Researcher: This site on a transposase IS200-like domain-containing protein mixes greasy side chains with histidines and acids across a set of strands. How does a 63-residue minibinder cover the greasy parts while accommodating their polar neighbours?

The target is: MRKNNYKLHGYISTNRSKHNLKAHLILVCKYRKKLLVGLLNDEIKAIIDKIANTSDFNIIAMESDIDHLHLMVQYLPKVSITQIIRKIKQITTFRIWQDKRFYHLLCRNFWKEKTFWSDGYFACSVGEATPETIKKYIENQA

The starting binder is: MAYRISPIQFAREMLEVLRAQRRLGYPGIRFELDPAEVIERSLAFLERLLERLEREDERERRR

This is the structural model for those sequences.
């Protein structure tokens, strides 16, 4: 049916499924450091777009607020929100610490270890799903 | 390239989700975050963002 081949409210169209999920994520800079500004913010967003281009999820929206990054992602039920967040946190942290433009700024803020994101996050999945994918979503949030 | 929604649609949808989180006791918070600082600050940010975007949209429609 053509419903699965058309983007509606961020659904990824597939010919086998209308069970595209959408999630709202908030990632937080460790210690609430106000680092999502300027060139660093631009580069983090660019890295996240690159991650999505080579992964099984899409970025629908990204908005930063100085120490929070708001994400809206689209993914299939087989994909774990936890895996998406881990990939984003790991790759962005690795890449920005390797970037000479940001190394000294990051050292001034995280002198003990090469970190960037708080362990905590917000996640909430929304969209049409089967009872199984809703159960999976609840388990991933718990 | 991934589909993107308008900033107005993003702000409205995120606000709806976060307001529900407040009513439900913040079940979307994972690990040791202060949900009042994270979600309540996000709500305030999104409310101001939506107000600005709606004013801009109204001005454009009057032209």

Modeller: We can compare variants step by step, each against the current lead, the best design so far. All interfaces here are computer models, and the binding effects are predicted from them, not measured.

Researcher: What does arginine in place of Leu49, in the binder's second helix, do?

Modeller: That variant is predicted to bind more tightly. Leucine has no lasting contact with the target, whereas arginine lies against the target's Glu63 and forms a salt bridge, which probably explains the gain. This becomes the current lead.

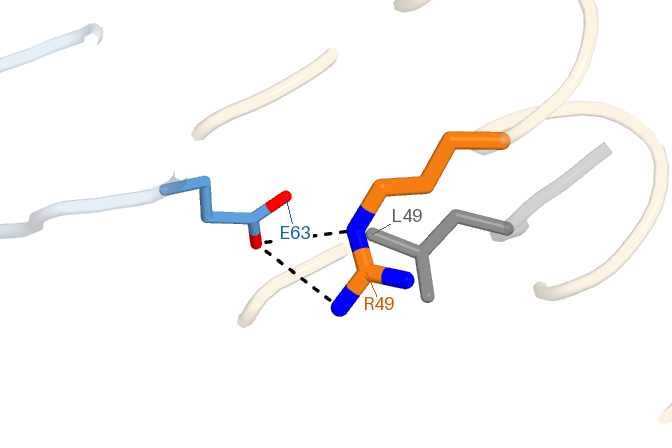
Arginine (orange) in place of Leu49 (gray), with the target's Glu63 in blue. Throughout, dashed lines are the polar contacts of just the one model drawn; the description keeps to bonds found in a majority of the models.

Researcher: And arginine in place of Glu13, in the first helix?

Modeller: It is predicted to bind more weakly, so Glu13 stays. Glutamate rests against the target's Met72, while arginine puts a positive charge near the target's Lys22. Repulsion is a likely cause.

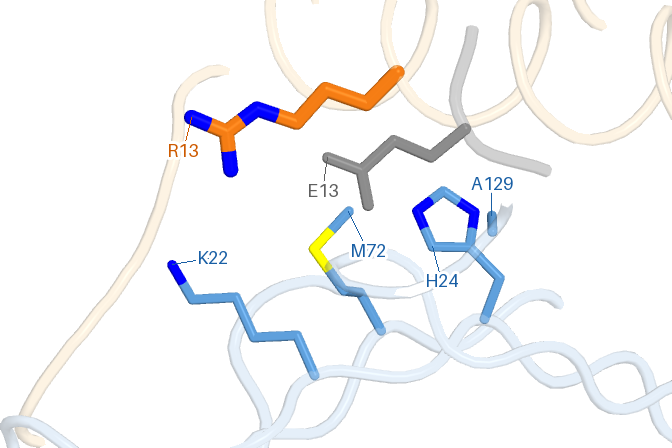
Arginine in place of Glu13, with target residues Lys22, His24 and Met72.

Researcher: What about lysine in place of Val17, one turn along?

Modeller: The prediction is that it binds far more weakly, and we keep valine. Val17 nestles against the target's His24 and Cys124. The lysine variant cannot be placed reliably, perhaps because a long, charged chain suits this snug spot poorly.

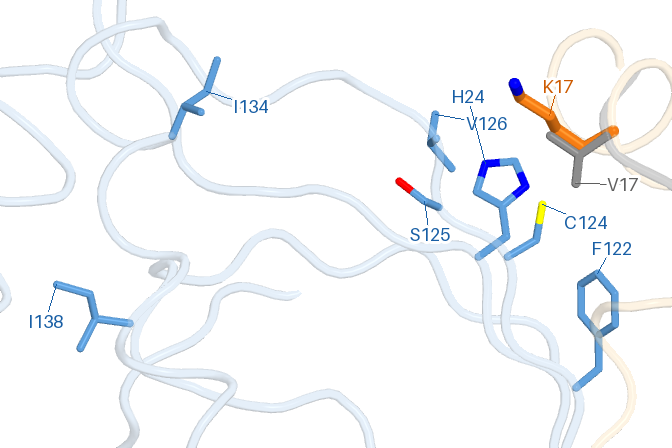
Lysine in place of Val17, with target residues His24, Phe122 and Cys124.

Researcher: Phenylalanine in place of Ile39, in the second helix?

Modeller: This is predicted to bind much more weakly, so it is dropped. Isoleucine touches the target's Phe122, and the variant has no dependable modelled position. Both side chains are hydrophobic, which suggests a problem of size or shape.

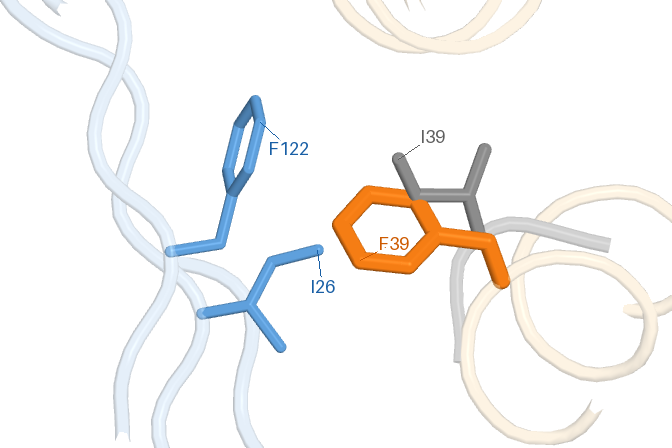
Phenylalanine in place of Ile39, with target residues Ile26 and Phe122.

Researcher: How does tyrosine in place of Ala2, in the binder's opening loop, fare?

Modeller: Predicted binding is about the same, and alanine stays. Alanine only grazes the target's Arg2, and tyrosine only grazes its Gln74, so neither seems to contribute much.

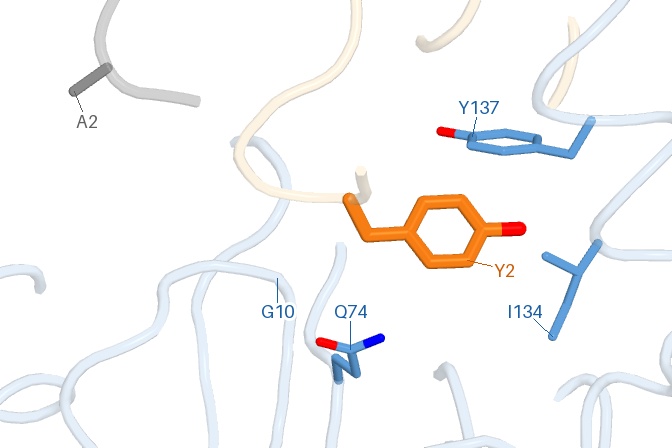
Tyrosine in place of Ala2, the old binder overlaid on the new pose, with target residues Gln74 and Tyr137.

Researcher: Isoleucine in place of Glu16, in the first helix?

Modeller: The design is predicted to bind more weakly and is set aside. Glutamate has no steady partner, and isoleucine reaches the target's Pro131. However, the binder's Gly28 loses its backbone hydrogen bond to target Ala123, and binder residues Arg30 and Leu33 stop packing against target Tyr121. Those losses may outweigh the new contact.

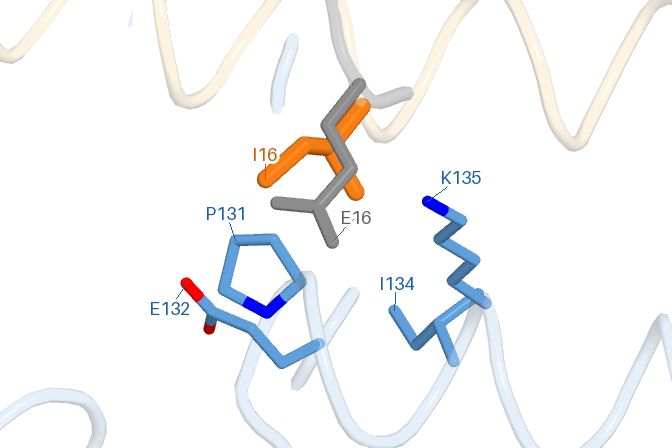
Isoleucine in place of Glu16, with target residues Pro131 and Ile134.

Researcher: What happens with tyrosine in place of Gly28, in the loop between the helices?

Modeller: It is predicted to bind far more weakly, so glycine remains. Glycine makes that backbone bond to the target's Ala123, while the variant yields no trustworthy arrangement. The close approach may need glycine's small size or unusual backbone freedom.

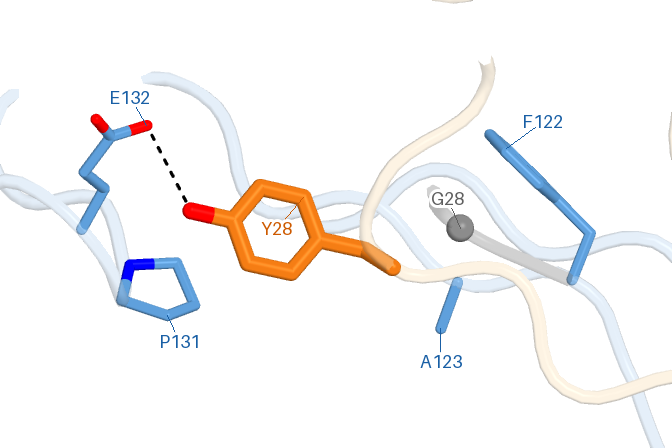
Tyrosine in place of Gly28, with target residues Phe122 and Ala123.

Researcher: And glycine in place of Phe31, in the same loop?

Modeller: This step is predicted to make the design bind more tightly, and it joins Arg49 in the current lead. Phenylalanine lies across the target's Asp119, Gly120 and Tyr121, whereas glycine just brushes Gly120. The contacts don't explain the gain, though the loop might settle with less strain.

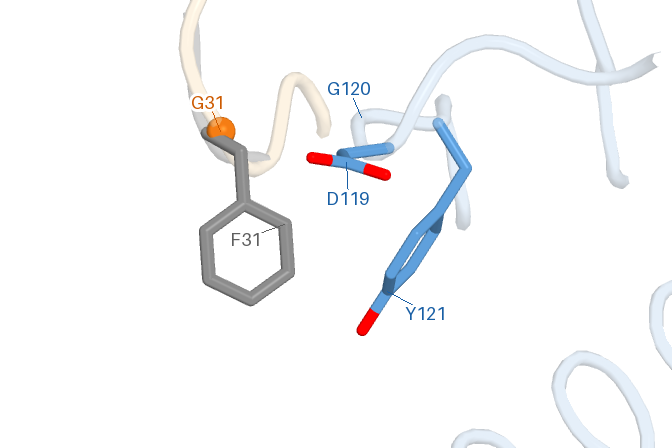
Glycine in place of Phe31, with target residues Asp119, Gly120 and Tyr121.

Researcher: Methionine in place of Leu46, in the second helix?

Modeller: With methionine, the design is predicted to bind more tightly, so the change is carried forward. Leucine scarcely reaches the target's His70, but methionine packs against it, plausibly because its unbranched chain extends further. Elsewhere, binder Leu33 gains contact with target Val28, while binder Leu18 loses target Ile26 and binder Glu37 loses a hydrogen bond to target His68.

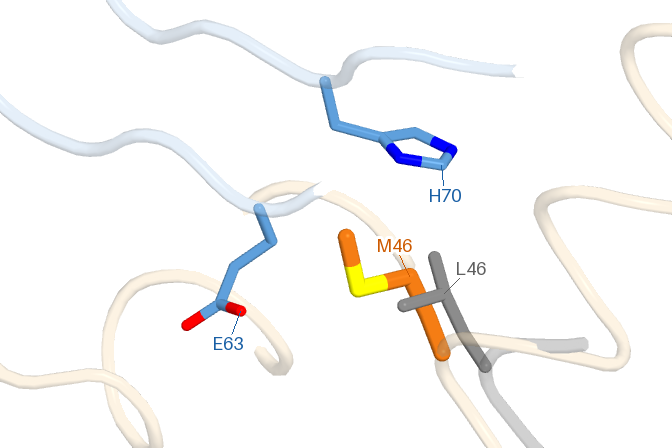
Methionine in place of Leu46, with target residues Glu63 and His70.

Researcher: Next door, tyrosine in place of Phe45?

Modeller: The prediction is essentially unchanged, and Phe45 stays. Both rings sit against the target's Asp65 and His70. Tyrosine adds a hydrogen bond to target Glu63, which may only repay the cost of taking those groups out of water.

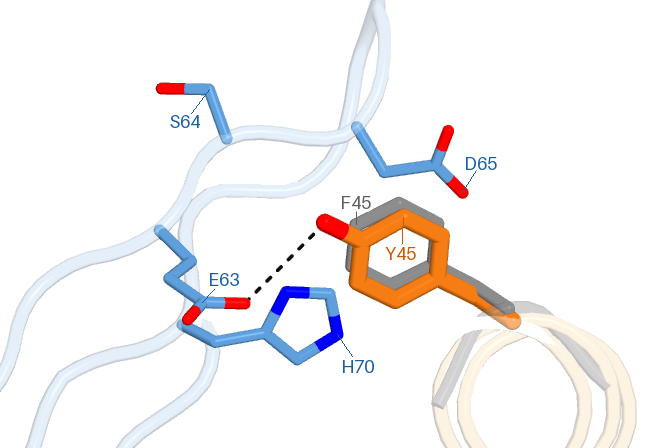
Tyrosine in place of Phe45, with target residues Glu63, Asp65 and His70.

Researcher: What of isoleucine in place of Phe10, in the first helix?

Modeller: That is predicted to bind far more weakly, so the ring stays. Phenylalanine spans the target's His24, Ala61, Glu63, His70, Leu71 and Met72; isoleucine reaches only its Ile60 and Met72. The binder shifts, and its Ile5 loses target Ile60 and Ala61. The broad ring appears to anchor this end.

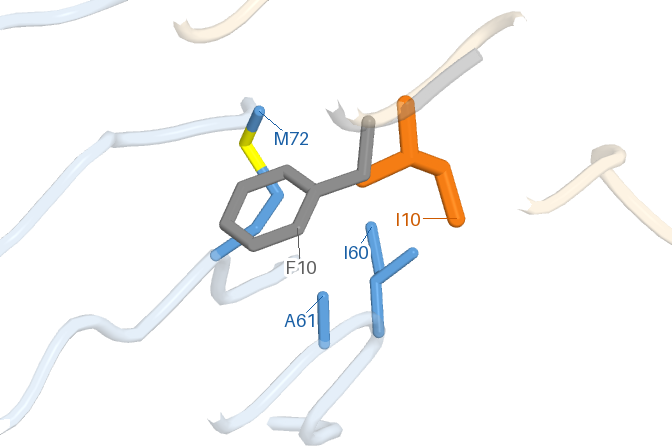
Isoleucine in place of Phe10, the old binder overlaid on the new pose, with target residues Ile60, Ala61 and Met72.

Researcher: Arginine in place of Tyr3, in the opening loop?

Modeller: It is predicted to bind about as tightly, and the current lead stands. Tyrosine hydrogen-bonds to the target's Asp49 and covers its Ile59, Ile60 and Ala61. Arginine merely skims the two isoleucines, but binder Arg4 gains a hydrogen bond to the backbone of target Ile59, which may compensate.

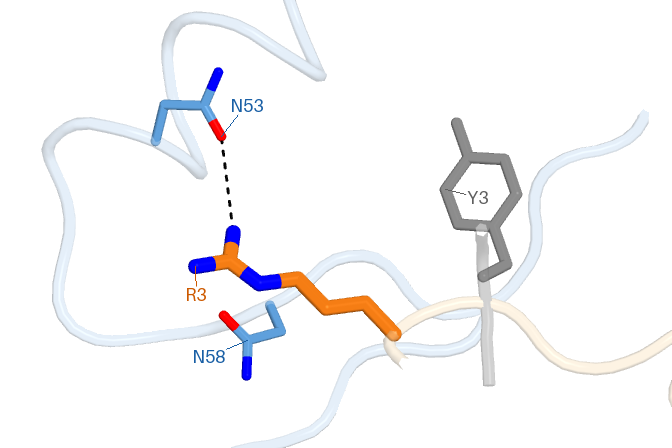
Arginine in place of Tyr3, the old binder overlaid on the new pose, with target residues Asn53 and Asn58.

Researcher: Alanine in place of Arg49?

Modeller: The alanine variant is predicted to bind more weakly, so arginine is retained. Both the packing and the salt bridge with target Glu63 disappear. Leucine lacks them too, which supports the value of that charge pair.

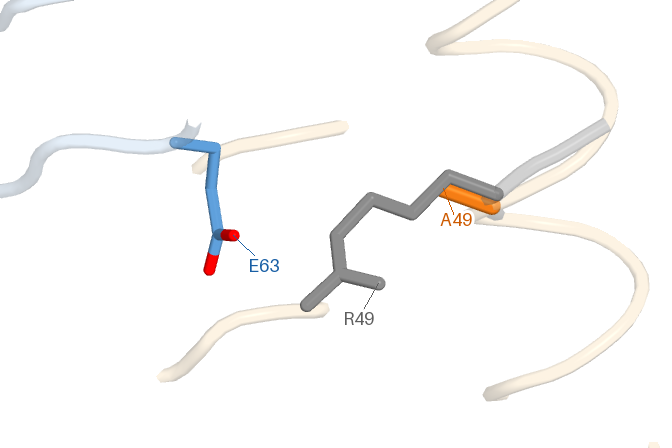
Alanine in place of Arg49, with the target's Glu63.

Researcher: How about leucine in place of Tyr3?

Modeller: Predicted binding holds level, and tyrosine stays. Leucine gives up the bond to target Asp49 and only brushes target Ile59 and Ile60. Binder Arg4 again bonds to the Ile59 backbone, and also leans on that residue.

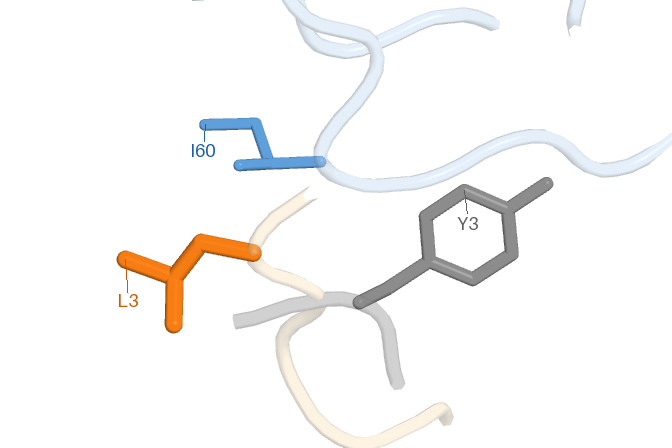
Leucine in place of Tyr3, the old binder overlaid on the new pose, with the target's Ile60.

Researcher: And methionine in place of Tyr3?

Modeller: There is no clear predicted difference, so it is not adopted. Tyrosine's contacts give way to a light touch on target Ile59 and Ile60, and binder Arg4 engages Ile59 as it does with leucine. This loop seems able to trade one contact for another.

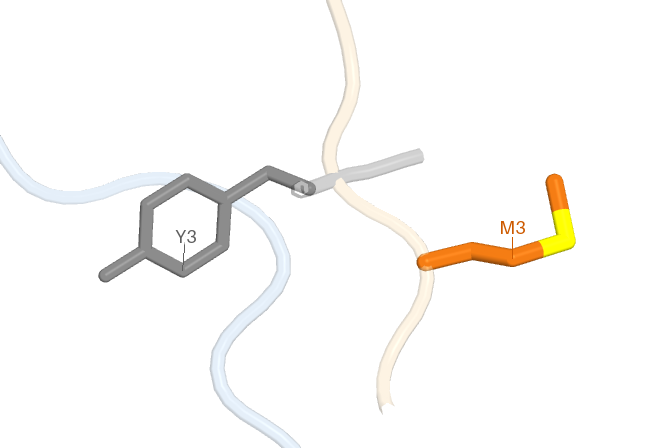
Methionine in place of Tyr3, the old binder overlaid on the new pose.

Researcher: Glutamate in place of Ile29, in the connecting loop?

Modeller: It is predicted to bind much more weakly, and isoleucine stays. Ile29 presses against the target's Phe122, whereas glutamate finds no stable partner. The binder shifts, losing the bond from its Gly28 to target Ala123, although its Glu32 gains a salt bridge to target Lys30. A charge probably cannot replace greasy packing on that ring.

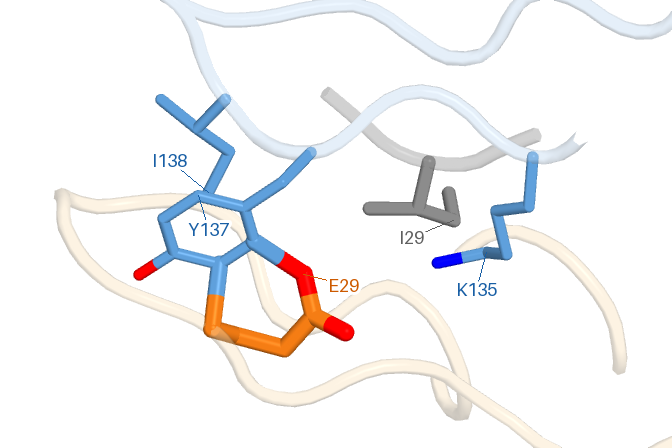
Glutamate in place of Ile29, the old binder overlaid on the new pose, with target residues Lys135, Tyr137 and Ile138.

Researcher: Which design ranks highest overall?

Modeller: The one with arginine in place of Leu49, glycine in place of Phe31 and methionine in place of Leu46. It is predicted to bind far more tightly than the start, and its interface is modelled with confidence.

Its sequence is: MAYRISPIQFAREMLEVLRAQRRLGYPGIRGELDPAEVIERSLAFMERRLERLEREDERERRR

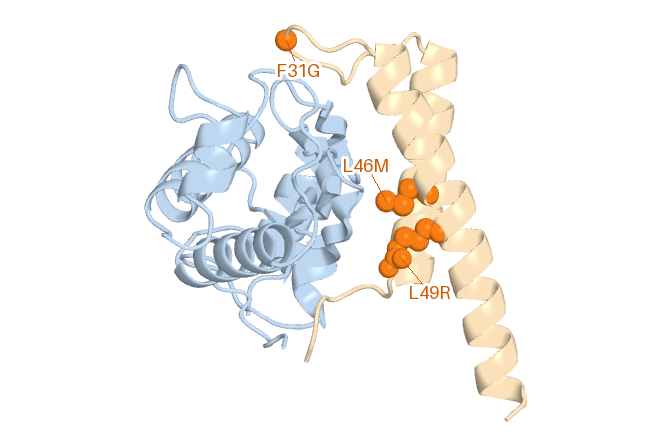
The final complex, with the target pale blue, the binder pale orange and the side chains that differ from the start as orange spheres.

Researcher: So what does this target want from a binder?

Modeller: The predictions favor a closely fitted hydrophobic core. The binder's Phe10 lays a broad ring across the strands, and its branched Val17, Ile29 and Ile39 surround the target's Phe122. In the binder's connecting loop they favor Gly28, which bonds to the target's backbone, and glycine over phenylalanine at 31. In its second helix they favor a flexible Met46 against target His70 and a positive Arg49 beside target Glu63.

Binder positions 2 and 3 look tolerant, and either ring serves at 45. The predictions argue against lysine at 17, glutamate at 29, bulky rings at 28 or 39, isoleucine at 10 or 16, and a positive charge at 13, beside the target's Lys22.